A binder at this site on the TF-B3 domain-containing protein from Linum faced a mixed chemical problem: covering nonpolar side chains on exposed strands while satisfying the acidic groups and loop backbone beside them.

Target sequence: MAEHAEGMPKPGRGNTSTSSVSPSFFITINPNHMKNHLVYLPTDFVFKHMKLENSTVMVYSDDGTGAWHLSFVFKQRSKSERGRGRGIFCGGWSAFCEDNSLKSGDICRFKLISRDEMEVTIERN

Starting nanobody (VHH): QVQLQESGGGLVQAGGSLRLSCAVSGITVSNYLSYWYRQAPGKQRELVAIIARLGKTIYADSAKGRFTISRDNTKNTVYLQMDNLKPEDTAVYYCNAYRRGALYWGQGTQVTVSS

This is the structural model for those sequences.
């Protein structure tokens, strides 16, 4: 399979860099996600699929109408570093919630497109 | 067959301007989210600017106030106007189009900013 470097994917991506199924997770929205202006990501997803360092993730709506710049922050556990660290979306999270009119019970499904890009779909409840 | 062809790169003095073009064939580019990213040698790629399907634009902090993404639907072309260029902007710039799992890339165009 003599493909180009990762920056040159073919149409219909999803058959190449990691697996036959794009990694995904979901977040069921609760009032604290909106009040605290941040959301913790599932720990297993973070350790399996993300860099364990602070970065920016671009999030695109699946229909191409919206895009959001979210800060990803990786925090180690305090003091003695016992246990696993945690990944957080913070900068940009409030704008994401407002633009999408998120309410408690809504489900945001995030699917990796690349190391720093995700597709989001929103399921209203 | 989908093709994205970048052009307009080159050598420019710091403080100067360039306009990159991404000519698209095989799809109607206005039906897609389009974006530019760049990659300098030895660095990870960096998202620069996005234009969503309905025209909303989003910029990386490094690009805000200096770069403008736009789209000409009659020419099926996406543009990146780059003003007040700095040596830190030196990179290969790539055009992308995305919708519903379909991701397309161009071959890139080199931008070199001399001090």
């Amino acid at each position: 399979m003599a493909e180009h470097a990762e920056g040159m994917p073919k149409p219909g991506r999803g058959n190449t860099s990691t697996s036959s199924v794009s990694p995904s997770f979901f977040i069921t929205i609760n009032p604290n996600h909106m009040k605290n202006h941040l959301v913790y990501l599932p720990t297993d997803f973070v350790f399996k699929h993300m860099k364990l360092e602070n970065s920016t993730v671009m999030v695109y709506s699946d229909d191409g109408t919206g895009a959001w710049h979210l800060s990803f922050v990786f925090k180690q556990r305090s003091k003695s570093e016992r246990g696993r660290g945690r990944g957080i979306f913070c900068g940009g999270w409030s704008a994401f919630c407002e633009d999408n009119s998120l309410k408690s019970g809504d489900i945001c499904r995030f699917k990796l497109i690349s190391r720093d890009e995700m597709e989001v779909t929103i399921e209203r409840n | 067959q989908v093709q994205l062809q970048e052009s307009g790169g080159g050598l420019v003095q710091a403080g100067g301007s360039l306009r990159l073009s991404c000519a698209v064939s095989g799809i109607t580019v206005s039906n897609y989210l389009s974006y530019w990213y760049r990659q300098a040698p030895g660095k990870q790629r960096e998202l620069v600017a996005i234009i969503a399907r309905l025209g909303k634009t989003i910029y990386a902090d490094s690009a805000k106030g200096r770069f403008t993404i736009s789209r000409d639907n009659t020419k099926n072309t996406v543009y990146l106007q780059m003003d007040n260029l700095k040596p830190e902007d030196t990179a290969v710039y790539y055009c992308n189009a995305y919708r519903r799992g379909a991701l397309y890339w161009g071959q890139g165009t080199q931008v070199t900013v001399s001090s």

Numbering is sequential along each chain and follows no antibody scheme. All structures and binding changes came from computational prediction rather than measurement. Each variant was made from the baseline, meaning the best design up to that point.

Y35->H/I58->W greatly weakened predicted binding. Binder Y35 in CDR1 had rested on target Y60 and hydrogen-bonded to target E117, while I58 in CDR2 lay against target A67. The variant could not be placed reliably, so neither edit could be singled out.

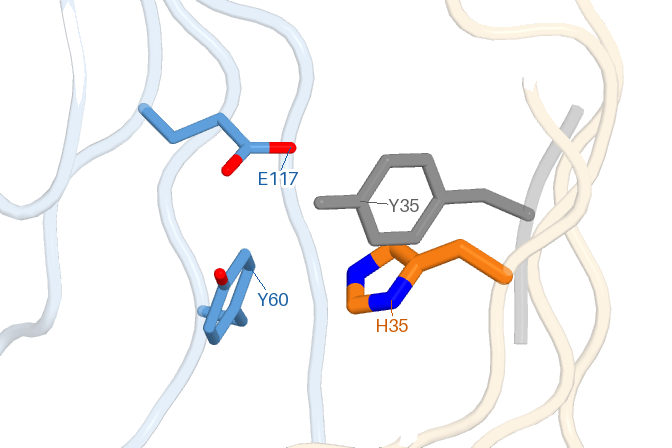
Y35->H near target Y60 and E117, with the old side chain gray, the new one orange and target residues blue. Here and below, any dashes link polar atoms that lie close in one sampled model; only those that persist from model to model count as bonds in the text.

Between the baseline and the I50->V/G101->K variant, neither was the better predicted binder, and the baseline stayed. Shortening CDR2 residue 50 turned packing against target A67 into glancing contact with target M58, Y60 and A67. In CDR3, a glycine that had grazed target E119 became a lysine near the like charge of target K111.

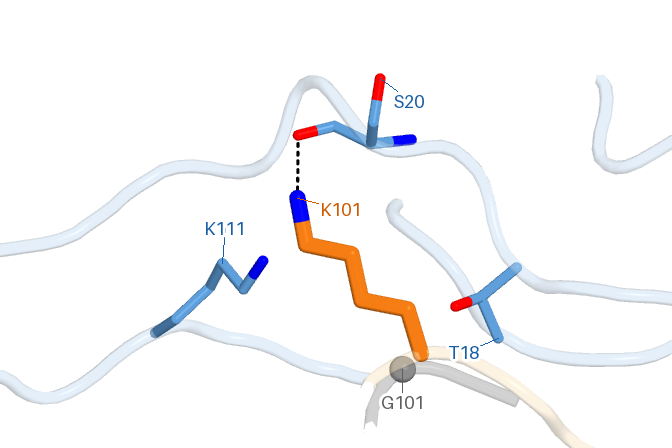
G101->K with target T18, S20 and K111.

The L33->I/Y35->F variant was a weaker predicted binder than the baseline. CDR1 residue L33 had sat against target Y60 and G64. No dependable pose emerged, but isoleucine branches closer to the backbone and phenylalanine lacks a hydroxyl for target E117, so either could have mattered.

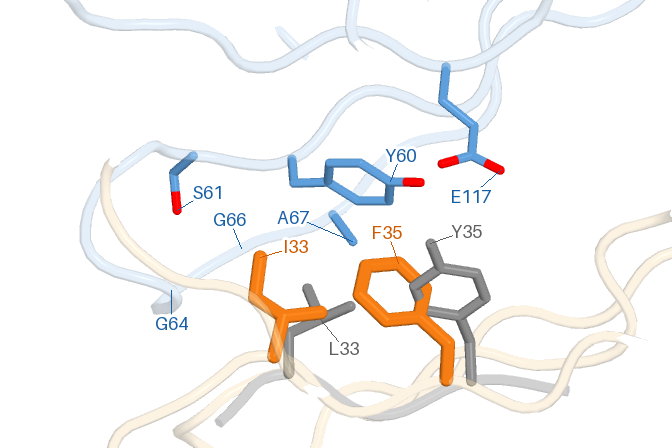
L33->I/Y35->F with target Y60, G64 and E117.

L54->K/L103->T sharply weakened modelled binding. Binder L54 in CDR2 had covered target T65, and L103 in CDR3 had covered target P9. Polar replacements may have given up useful nonpolar contact, though their own placement was uncertain.

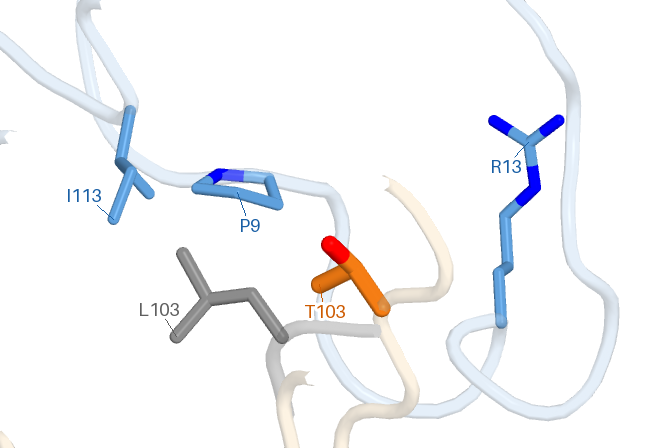
L103->T with target P9, R13 and I113.

Of the baseline and the L33->Y variant, the better predicted binder was the baseline. The variant's contacts were unresolved, but an aromatic ring plausibly fitted poorly where leucine had met target Y60 and G64.

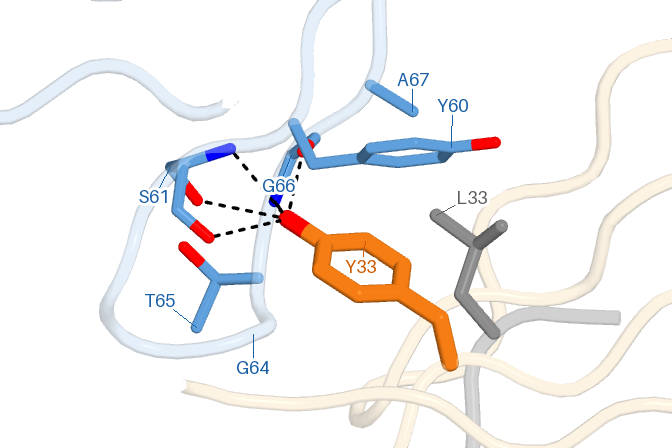
L33->Y with target Y60 and G64 through A67.

As a variant of the baseline, L103->F was expected to bind more weakly. Leucine had leaned on target P9, and with no trustworthy pose for the phenylalanine variant, the contacts left the loss unexplained.

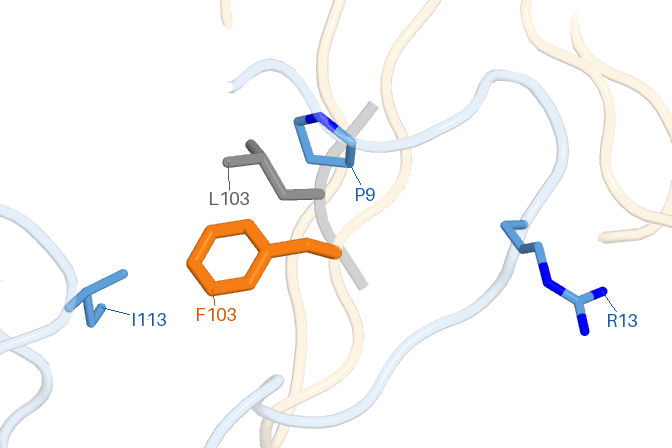
L103->F with target P9, R13 and I113.

Y35->D/R99->P weakened predicted binding severely and left the pose undetermined. Aspartate removed the ring that met target Y60 and may have repelled target E117, the tyrosine's hydrogen-bond partner. Proline replaced an arginine lying against target D63 and could also have distorted CDR3.

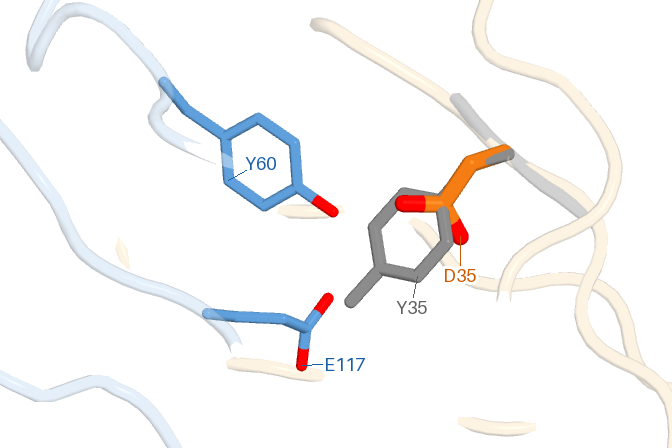
Y35->D laid onto the earlier pose, with target Y60 and E117.

Of the baseline and the A52->T/I58->L variant, the better predicted binder was the variant, which became the baseline. In CDR2, threonine kept alanine's contact with target T65 and added target G66, while residue 58 moved from target A67 to target M58 and H69. Elsewhere, binder Y37 gained packing and a hydrogen bond with target E117, and the backbone of binder W105 bonded to target N15. Broader CDR2 coverage may have helped, though neither edit was tested alone.

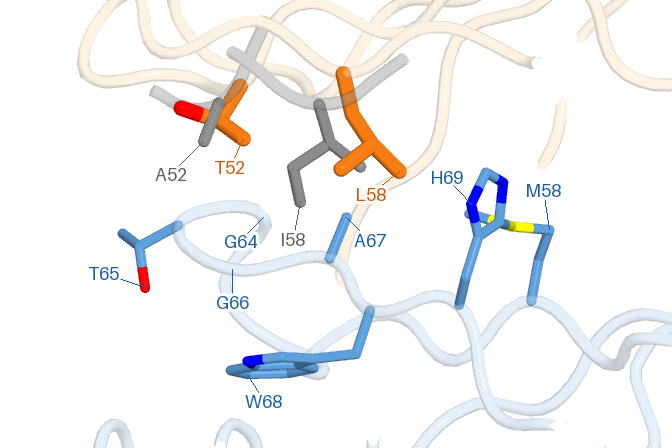
A52->T/I58->L with target M58, T65, G66, A67 and H69.

The L33->D/Y35->F variant was a much weaker predicted binder, with no settled pose. It put a charge where leucine had touched target Y60 and G64 and removed the hydroxyl available to target E117. The drop exceeded that of L33->I/Y35->F, hinting at a cost from aspartate, although the baselines differed.

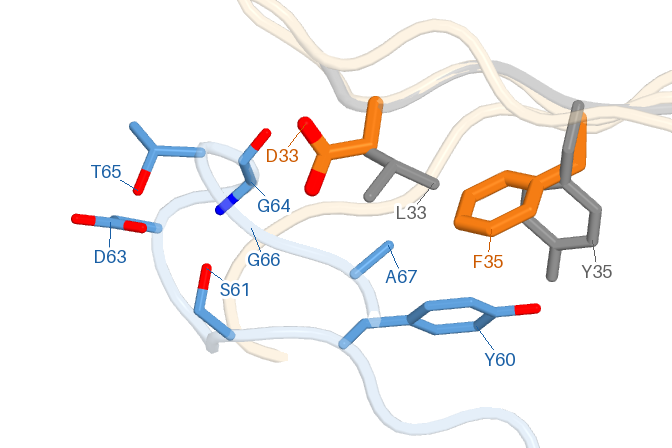
L33->D/Y35->F laid onto the earlier pose, with target Y60, D63 and G64.

L33->Y/G101->W greatly reduced computed binding, and the new contacts could not be assigned. Tyrosine again replaced the leucine against target Y60 and G64. Tryptophan may have added crowding where the backbone of binder G101 had hydrogen-bonded to target E119.

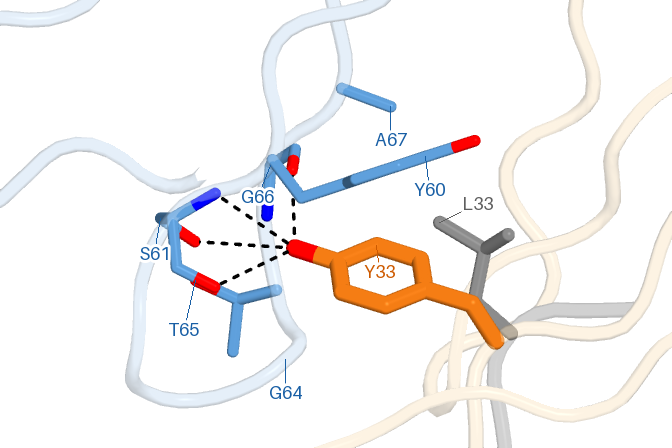
L33->Y with target Y60, S61 and G64 through A67.

Between the baseline and the Y32->F/G101->S variant, the prediction favored neither, so the edits were dropped. CDR1 residue 32 made no lasting target contact in either form. Serine kept the backbone bond to target E119 and added hydrogen bonds to target K111 and E119. These gains may have been offset elsewhere, as binder L58 lost target M58 and binder W105 traded target T16 for P11.

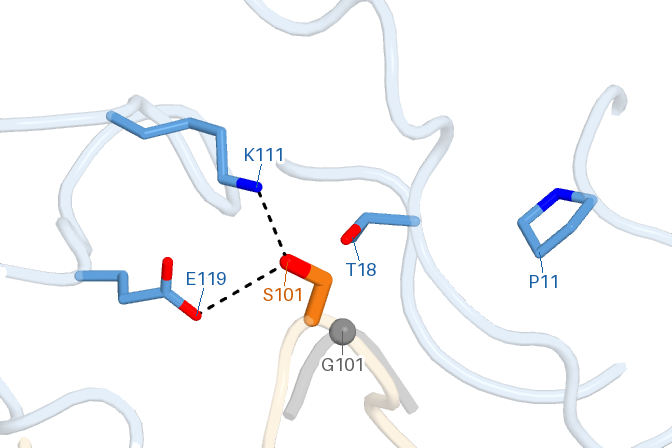
G101->S with target P11, T18, K111 and E119.

As a variant of the baseline, L33->Q was a far weaker predicted binder. Its pose was unreliable, but a polar amide probably could not replace leucine's compact nonpolar fit against target Y60 and G64.

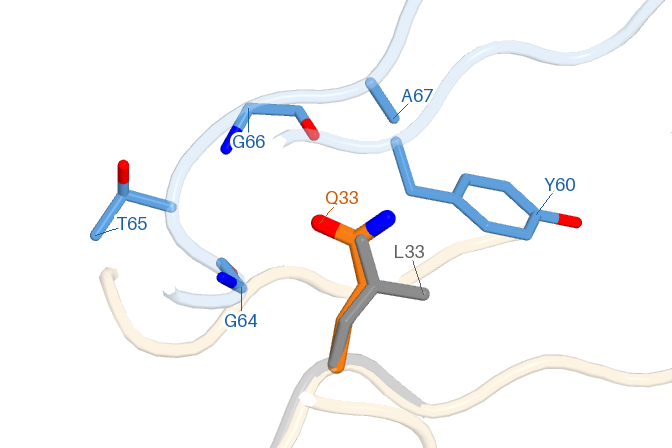
L33->Q laid onto the earlier pose, with target Y60 and G64 through A67.

Y59->H/L103->Y greatly improved predicted binding, and both edits entered the baseline. CDR2 residue 59 went from brushing target H69 to forming a backbone hydrogen bond with it. Binder residue 103 made only light contact, first with target T16 and I113, then with target Y60 and I113.

The pose also shifted: binder R45 and L47 settled against target S114 and E117 respectively, and binder K56 bonded to the backbone of target A67. Binder Y35 lost its packing against target Y60, and binder Y37 let go of target E117. The gain may have reflected this reseating as a whole and could not be credited to either edit.

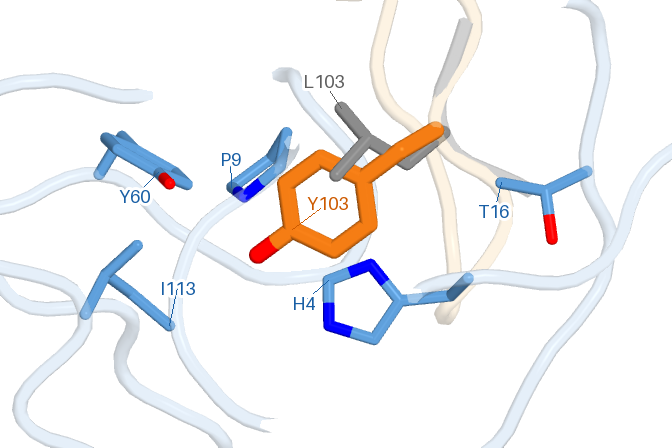
L103->Y with the old binder laid onto the new pose, near target T16, Y60 and I113.

Of the baseline and the I50->Y variant, the better predicted binder was the baseline, by a wide margin. Isoleucine had spanned target M58, Y60 and A67, whereas tyrosine lost target Y60 and hydrogen-bonded to the backbone of target A67. The binder moved, gaining contacts through its L33 and Y35 but losing those just acquired by its R45, L47 and K56. The larger ring probably disturbed that seating.

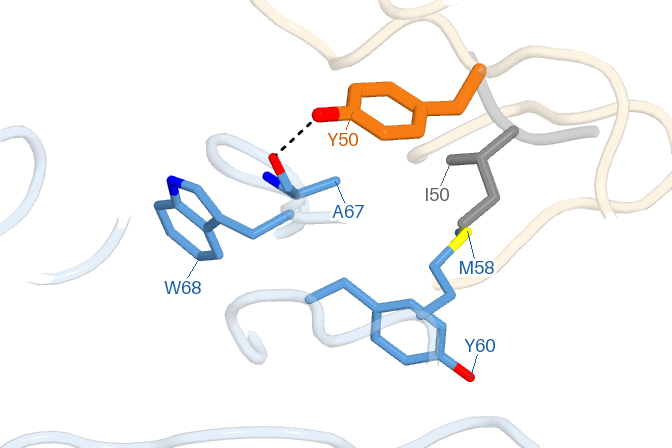
I50->Y with target M58, Y60, A67 and W68.

The G101->P variant was a stronger predicted binder and became the baseline. Neither glycine nor proline held a consistent target contact here, but the pose shifted. Binder R53 gained packing against target T65, and binder R100 moved its packing from target D63 to D62. Proline may have acted indirectly by restricting CDR3.

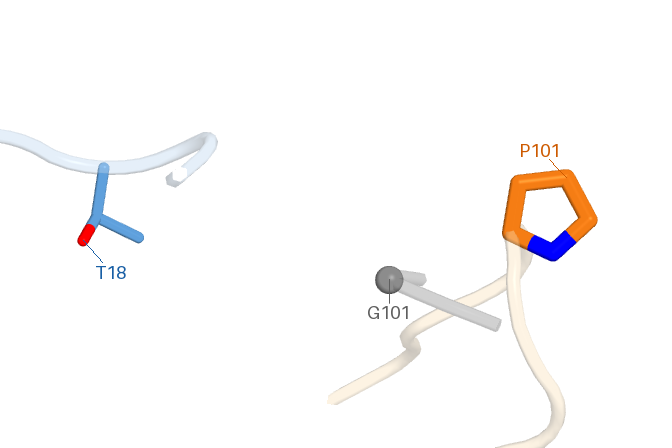
G101->P with target T18.

T57->I/L58->V had essentially no effect on predicted binding and was not kept. CDR2 residue 57 had no persistent target contact before or after. Valine preserved leucine's contacts with target A67, W68 and H69 and added target M58, suggesting that either aliphatic side chain could serve.

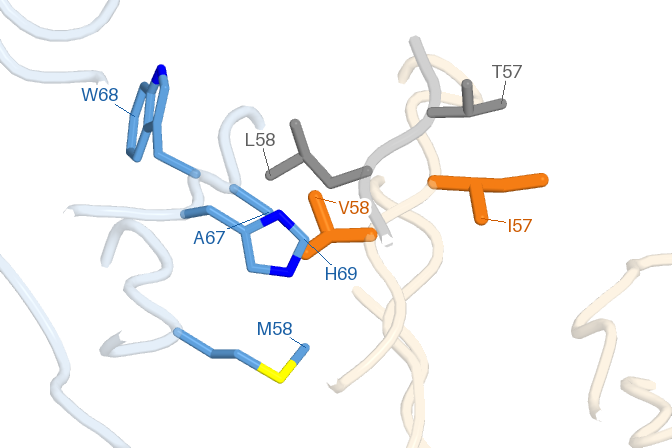
T57->I/L58->V with target M58, A67, W68 and H69.

Of the baseline and the L33->D variant, the better predicted binder was the baseline, by far. Leucine had still been nestled against target Y60 and G64. Aspartate gave no credible pose, perhaps because it sacrificed that packing and brought negative charge toward an acidic loop.

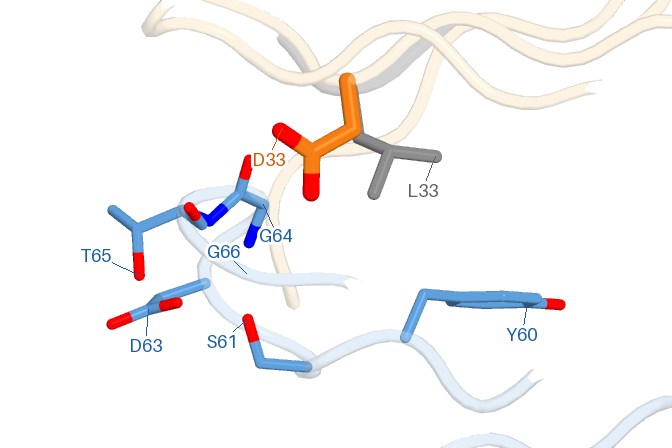
L33->D laid onto the earlier pose, with target Y60, D63 and G64.

The best design overall carried A52->T/I58->L/Y59->H/G101->P/L103->Y. It had a confidently modelled interface and was predicted to bind far better than the starting nanobody.

Final sequence: QVQLQESGGGLVQAGGSLRLSCAVSGITVSNYLSYWYRQAPGKQRELVAIITRLGKTLHADSAKGRFTISRDNTKNTVYLQMDNLKPEDTAVYYCNAYRRPAYYWGQGTQVTVSS

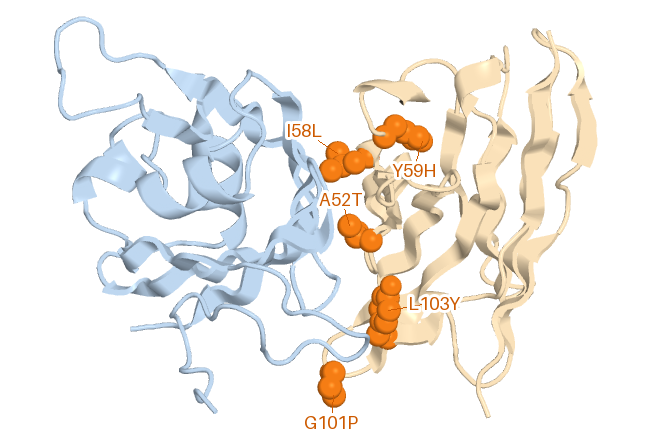
The final complex, with the target pale blue, the binder pale orange and side chains that differ from the start as orange spheres.

The predictions favored an aliphatic core, with binder L33, L47 and I50 covering target M58, Y60, G64 and A67. Next to it, CDR2 followed target residues 63 to 69, using threonine at binder position 52, leucine or valine at 58, and backbone-directed or backbone-made hydrogen bonds from binder R53, K56 and H59. Around the edge, binder R45 and R100 formed salt bridges with target E117 and D62 respectively, while binder Y98 lay against target Y60 and hydrogen-bonded to target E119. Proline was favored at binder position 101, and binder H59 and Y103 were favored as a pair.

The predictions disfavored aromatic, polar or acidic replacements for binder L33, tyrosine at binder position 50 and, in the starting design, phenylalanine at 103. Every variant that replaced binder Y35 also fared worse, though each carried a second edit. Extra hydrogen bonds did not reliably raise predicted binding when packing was lost elsewhere.